Q: What is the target, and what is the starting design?

A: The target is a glyoxalase-like domain-containing protein from Caenispirillum, and the binder is a nanobody, numbered sequentially along its chain. All structures and binding effects here are computed from modelled interfaces, not measured.

Target: MHVLKSWVRVFCDTKAAEDVIDFYRGLTGGELTLSYGYKERRVRMAGISSPNLSVMVVAGDAAARKPFESVRLTLEVDDLAAVEKAFTYIGGEVLERAEGALFVRHPDGTLAEYVRHGGSAKAAVPAAAADQDGGGAS

Starting nanobody: DVQLQASGGGSVQAGGSLRLSCVASQNVYTFFSVGWYRQVPGSQRERVALISDVWTDYAGSVEGRFTISRDNAKNSIYLQMNNLKPEDSAVYYCRARGRRAYWGQGTQVTVSS

The predicted pose of the binder on its target:
Amino acid sequence: MHVLKSWVRVFCDTKAAEDVIDFYRGLTGGELTLSYGYKERRVRMAGISSPNLSVMVVAGDAAARKPFESVRLTLEVDDLAAVEKAFTYIGGEVLERAEGALFVRHPDGTLAEYVRHGGSAKAAVPAAAADQDGGGAS
Amino acid sequence: DVQLQASGGGSVQAGGSLRLSCVASQNVYTFFSVGWYRQVPGSQRERVALISDVWTDYAGSVEGRFTISRDNAKNSIYLQMNNLKPEDSAVYYCRARGRRAYWGQGTQVTVSS
């Protein structure tokens, strides 16, 4: 069981999503490497990866994103079942299961979204065909 | 590289309809969002409509008159424009948000009174 990436979360309206993505790409020098949605909750996720700061942009209208705003982290893991089994030992509490994801309270009260690497959400962002192939290792 | 080819522009009388199409070189479902912007000379491009797998978003000036859709089997994005007004005249661009923003060539829409 390994955490492969961690993401701090930021929140915006759908109208602002493109500008917020570009802001964090500019700030970090990173790339949009992960994208998925929660259809029933009407929020869309855009993960911008860089070596020193990775940011998960949570885009939806105000009502849709409100339940997500208390969740501080997104943690990409190799195996959700192994992580859940480890919670019986280390003390994490699963609050909710969603498509390819767990919402968890840590023993310190921190709320986190756990997502499976290469999960059931259509996560892969198209690499620029000629320029970058940063996602090829996954 | 991602390529986008927009078409369907033209001239129409006010109150008329047009349908814009944009064909992508890859599956449009893989992008964060896809959609349409427009530009009149001397102005910035403005967002018209965006679609993802979980939401759609329209500029207020077109809401209720324009409908965005996509067809994943054809790698295509559409903009149905009804009840067109002279102020809708612009060059329309399709856009996809992948690792960066990808833009199609513009297609001119001209609405005469």

Q: How does it sit?

A: It lies across helical and strand surfaces of the target. CDR1 reaches between target Ile21, in a helix, and the strand carrying Arg44. CDR2 covers Arg44 and extends to Thr14 and Lys15, while CDR3 meets the target's acidic Glu18, Asp22 and Glu31.

Q: Binder Trp55, in CDR2, rests against target Thr14 and Arg44. Is W55G a predicted gain, loss or neutral change for binding?

A: A loss. The mutant has no reliable pose. Glycine removes the whole indole ring, which probably supports this part of the interface.

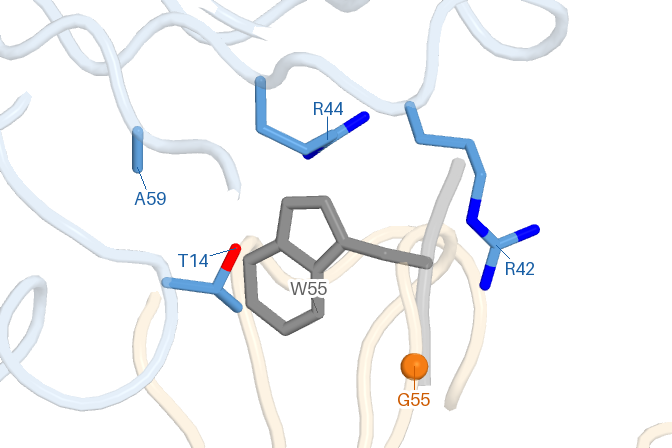
W55G near target Thr14, Arg42, Arg44 and Ala59, with the old side chain gray, the new one orange and target residues blue. Each close-up shows one of several predicted models, with close polar atoms joined by dashes; only those that persist from model to model count as bonds in the text.

Q: Binder Ser52, in CDR2, only grazes target Arg44. True or false: S52K changes predicted binding very little.

A: False; it deteriorates sharply, and no dependable pose emerges. A long, positive lysine may be crowded here or repelled by the target's arginine.

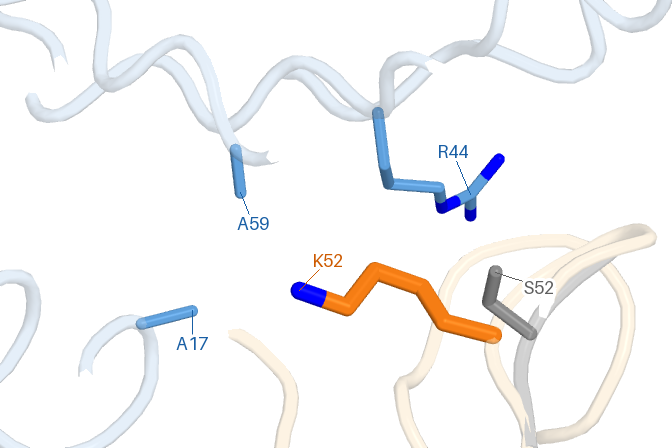
S52K laid onto the earlier pose, near target Ala17, Arg44 and Ala59.

Q: Binder Val28, in CDR1, has no lasting contact with the target. Does V28I send predicted binding up, down or leave it flat?

A: Up, making this the best design so far. Ile28 has no lasting contact either, though binder Asp57 now touches target Thr14. The contacts don't really explain the gain; the larger side chain might help shape CDR1.

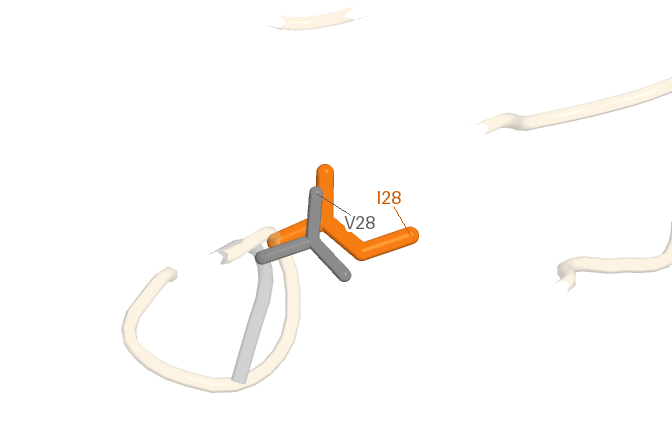
V28I, with no target residue close enough to be drawn.

Q: Binder Arg97, in CDR3, lies against target Glu18, Ile21 and Leu32 and forms salt bridges with Glu18 and Asp22, though the like-charged Arg25 is close. Is the target predicted to be bound less tightly after R97G?

A: Yes, far less tightly, with no trustworthy pose. Glycine offers neither a charge for the two acids nor a carbon chain for the hydrophobic residues, and both losses may matter.

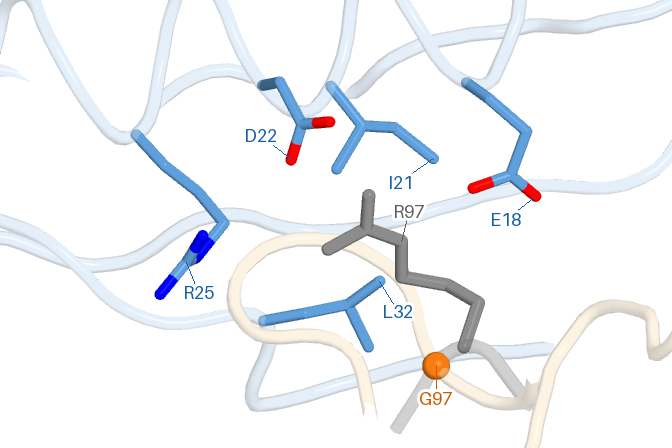
R97G laid onto the earlier pose, near target Glu18, Ile21, Asp22, Arg25 and Leu32.

Q: In the best design so far, binder Trp55 touches target Thr14 and Arg44 and hydrogen-bonds to the backbone of Ala59. Is W55Q expected to make the binder stickier?

A: No, much less sticky, and its placement is uncertain. Glutamine can donate a hydrogen bond, but that apparently cannot substitute for a broad, rigid ring.

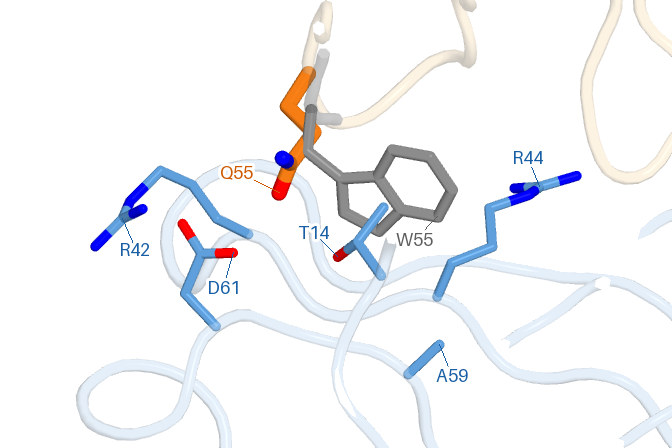
W55Q near target Thr14, Arg42, Arg44, Ala59 and Asp61.

Q: Binder Ser33, in CDR1, hydrogen-bonds to target Glu18. What is the predicted verdict on S33H: tighter, looser or the same?

A: Far looser, without a convincing pose. Serine's small hydroxyl suits a close approach to the carboxylate, and a histidine ring probably needs more room than there is.

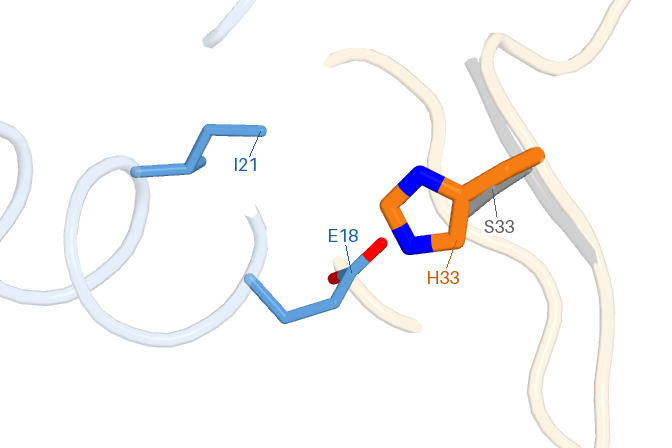
S33H laid onto the earlier pose, near target Glu18 and Ile21.

Q: Binder Arg95, in CDR3, presses on target Glu18 and makes salt bridges with it and Asp22. Is R95F a gain, a loss or neutral in the predictions?

A: A gain, so the best design so far now carries V28I/R95F. Phe95 keeps the packing against Glu18 and gives up both salt bridges. Binder Arg97 also serves those acids, so a second positive charge may be unnecessary, while a flat ring can cover the glutamate's carbon chain.

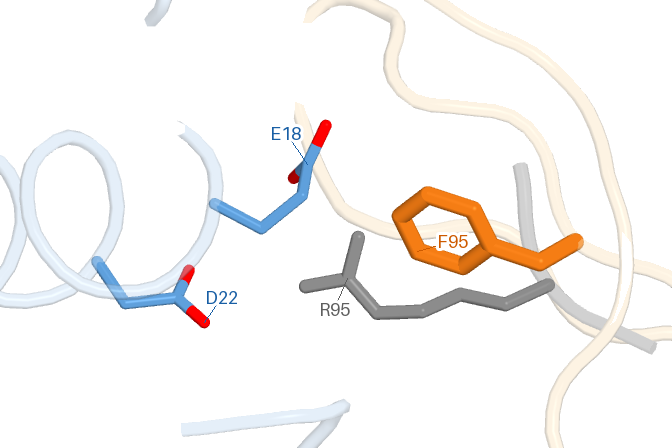
R95F near target Glu18 and Asp22.

Q: Binder Phe32, in CDR1, nestles among target Ala17, Ile21, Arg44, Met45 and Ala46, and its backbone hydrogen-bonds to Arg44. True or false: F32L makes little difference to modelled binding.

A: False; it worsens greatly, and the mutant finds no reliable pose. Leucine is hydrophobic too, but the space between helix and strand seems to need the size and shape of an aromatic ring.

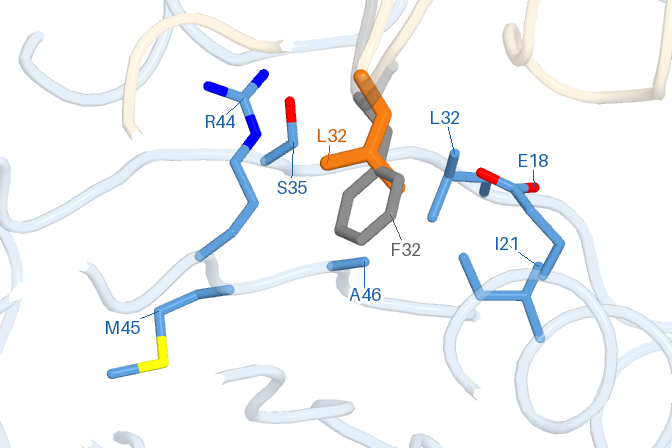
F32L near target Glu18, Ile21, Leu32, Arg44, Met45 and Ala46.

Q: Binder Arg99, in CDR3, forms a salt bridge with target Glu31, and its backbone hydrogen-bonds to Arg25 and to the backbone of Leu32. Up, down or flat for predicted binding with R99K?

A: Flat, so Arg99 stays. The pose shifts, the salt bridge disappears and binder Thr30 leaves target Pro126, but both backbone bonds survive. The main chain may matter more here than the salt bridge does.

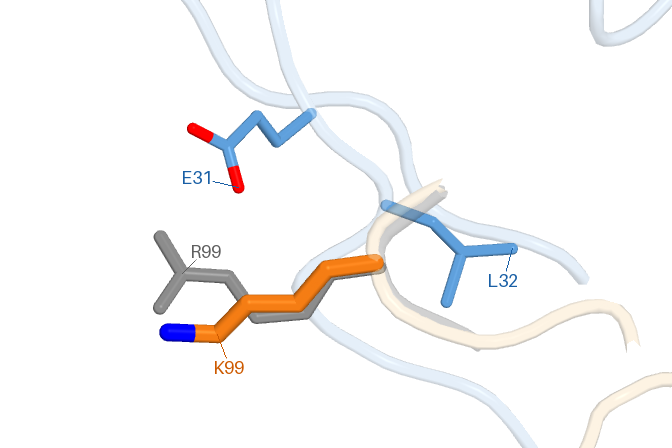
R99K near target Glu31 and Leu32, with the old binder laid onto the new pose.

Q: Binder Trp55 still contacts target Thr14, Arg44 and the Ala59 backbone. Should we expect the target to be held less tightly after W55L?

A: Yes, much less tightly. Leu55 reaches only Thr14. Binder Phe32 picks up target Glu18, but binder Asp57 loses its hydrogen bond and packing with Thr14, and Thr30 loses Pro126. With glycine, glutamine and leucine all predicted to bind worse, the position seems to favor tryptophan's combination of a wide surface and a hydrogen-bond donor.

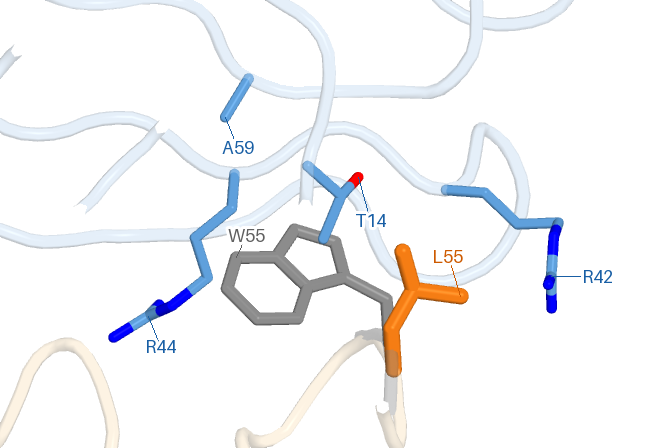
W55L near target Thr14, Arg42, Arg44 and Ala59.

Q: Binder Val54, in CDR2, sits against target Gly37, Lys39, Arg42, Val43 and Arg44. Does V54G give a stickier binder in the model?

A: No, a less sticky one. Gly54 merely brushes Lys39 and Arg42, and the pose moves. Binder Ser52 and Asp53 gain contacts with target Arg44, while Trp55 loses its bond to Ala59 and Thr30 loses Pro126. Valine probably fills a shallow patch that glycine leaves empty.

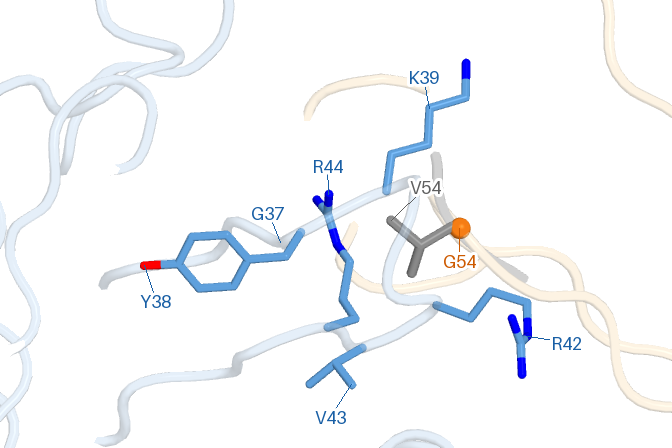
V54G near target Gly37, Tyr38, Lys39, Arg42, Val43 and Arg44.

Q: Binder Ser52 has only its glancing contact with target Arg44. Is binding predicted to be tighter, looser or the same with S52N?

A: Tighter, and the best design so far becomes V28I/S52N/R95F. Asn52 packs against Arg44, although binder Thr30 and Asp57 lose their packing on target Pro126 and Thr14. A compact, neutral amide plausibly reaches the arginine without lysine's length or repelling charge.

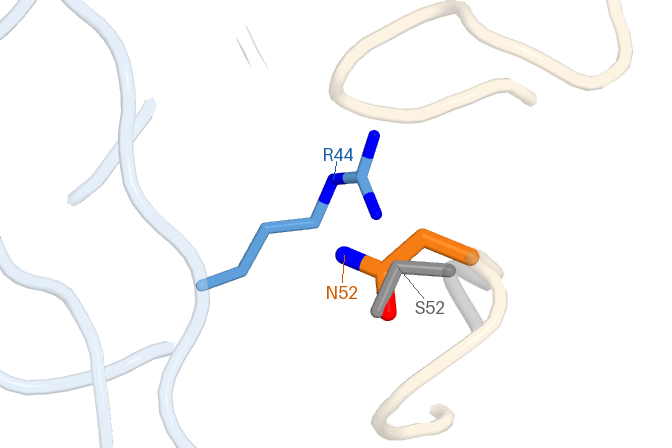
S52N beside target Arg44.

Q: Binder Arg97 still pairs with target Glu18 and Asp22 and leans on Ile21 and Leu32. Would you label R97N a predicted gain, loss or neutral change?

A: A large loss, with no dependable pose. Asparagine is polar but short and uncharged, so it probably cannot span this site or stand in for the salt bridges.

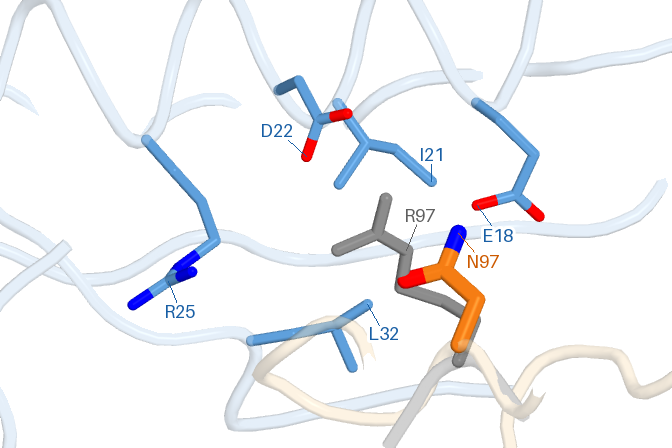
R97N laid onto the earlier pose, near target Glu18, Ile21, Asp22, Arg25 and Leu32.

Q: Binder Asp53, in CDR2, makes a salt bridge with target Arg44. True or false: D53T leaves computed binding nearly unchanged.

A: False; it weakens. Thr53 hydrogen-bonds to Arg44 and the pose shifts, bringing binder Phe32 against target Leu32 and binder Trp55 against Ala17. Those contacts apparently don't make up for replacing a charge pair with a neutral bond.

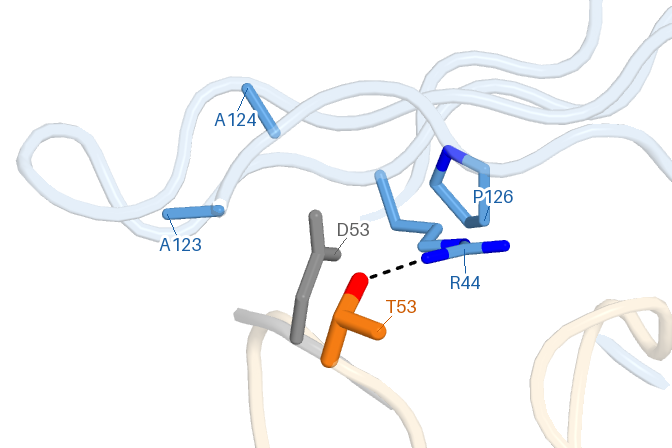
D53T near target Arg44, Ala123, Ala124 and Pro126.

Q: Binder Phe31, in CDR1, hydrogen-bonds to target Arg44 through its backbone. Which way does F31I move predicted binding: up, down or flat?

A: Down. Ile31 keeps that bond, so the contacts don't account for the drop. A side chain that branches close to the backbone might suit the loop less well.

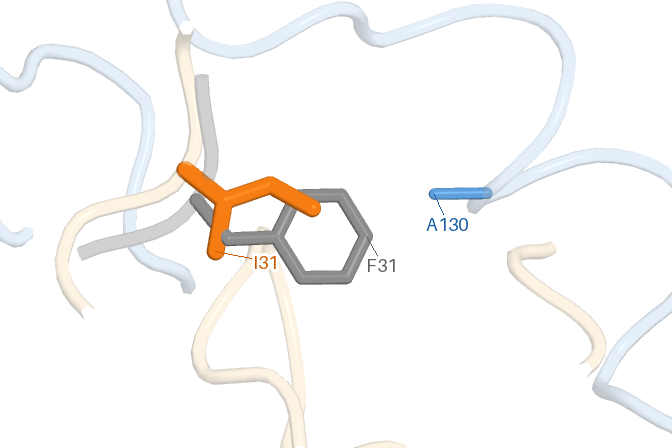
F31I near target Ala130.

Q: Binder Arg97 has the same target partners as before: Glu18, Ile21, Asp22 and Leu32. Does the model have the target bound less tightly after R97Q?

A: Yes, far less tightly, and no pose is convincing. Glutamine reaches further than asparagine, yet it too falls well behind. All three replacements are neutral and shorter than arginine, so charge, reach or both are likely needed.

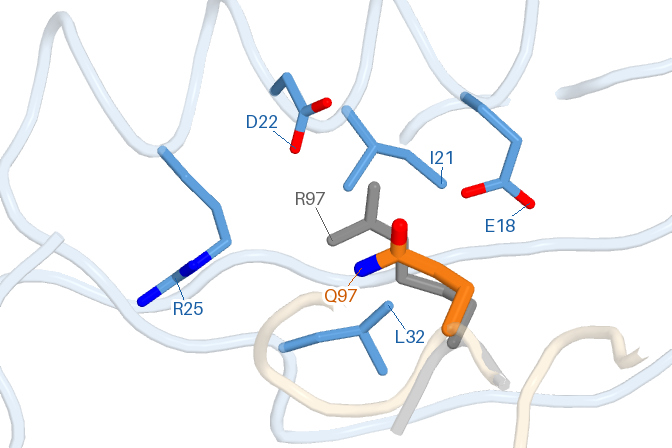
R97Q laid onto the earlier pose, near target Glu18, Ile21, Asp22, Arg25 and Leu32.

Q: Binder Tyr102, in CDR3, just skims Ala130 and Asp131 in a target loop. Is the Y102L mutant predicted to be stickier?

A: No, about equally sticky, and Tyr102 is kept. The pose shifts and Leu102 has no consistent target contact, which suggests this fringe of the interface contributes little.

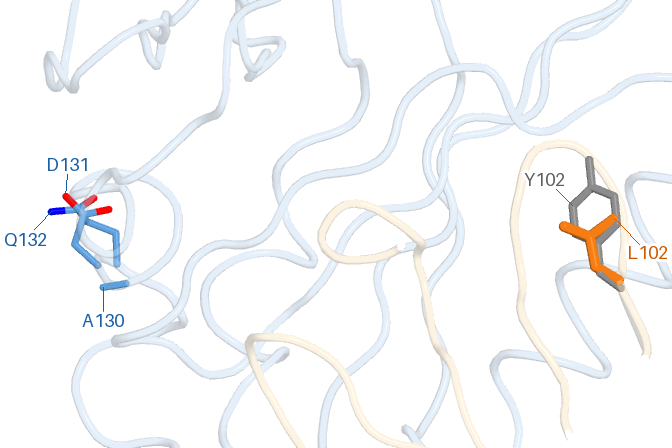
Y102L near target Ala130, Asp131 and Gln132.

Q: Binder Val54 covers target Gly37, Lys39, Arg42, Val43 and Arg44. What is the computed verdict on V54I: tighter, looser or the same?

A: The same, so valine remains. Ile54 touches the same target residues, while binder Arg47, in the framework, loses contact with target Lys15. Set beside the glycine mutant, this suggests the patch needs filling but gains nothing from an extra carbon.

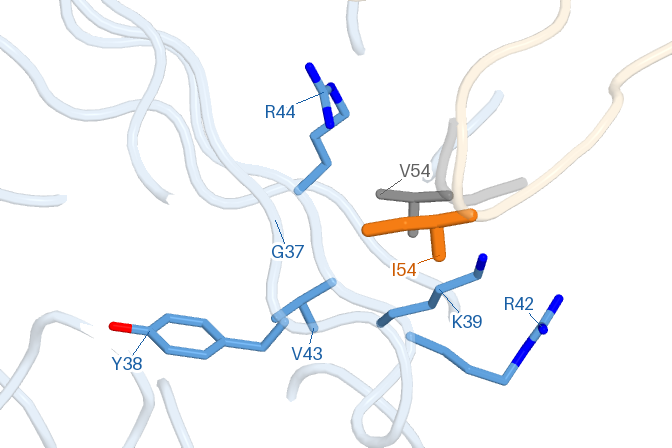
V54I near target Gly37, Tyr38, Lys39, Arg42, Val43 and Arg44.

Q: Which design is best overall?

A: The one carrying V28I/S52N/R95F. It is predicted to bind far better than the starting nanobody, although confidence in its modelled interface is only moderate.

Final nanobody: DVQLQASGGGSVQAGGSLRLSCVASQNIYTFFSVGWYRQVPGSQRERVALINDVWTDYAGSVEGRFTISRDNAKNSIYLQMNNLKPEDSAVYYCFARGRRAYWGQGTQVTVSS

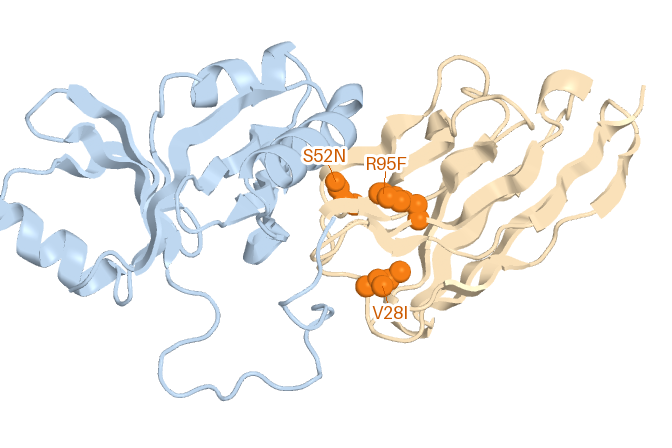
The whole final complex, with the target pale blue, the binder pale orange and the side chains that differ from the start as orange spheres.

Q: What does this target want from a binder?

A: The predictions favor an interface built around target Glu18 and Arg44. On the Glu18 side, they favor a small hydrogen-bonding serine at binder position 33, phenylalanine over arginine at 95, and a long, positive arginine at 97 that also reaches target Asp22, Ile21 and Leu32. Between helix and strand, they favor the aromatic ring of binder Phe32.

Around target Arg44, they favor a neutral asparagine at binder position 52, a negative aspartate at 53, valine or isoleucine at 54, and tryptophan at 55, which rests on target Thr14. Binder Ile28 and Phe31 are also preferred, for reasons the contacts leave unclear, while positions 99 and 102 tolerate lysine and leucine respectively.

The predictions argue against lysine at binder position 52, added bulk at 33, a neutral threonine at 53, stripping the side chain from 54, and trading Phe32, Trp55 or Arg97 for something smaller.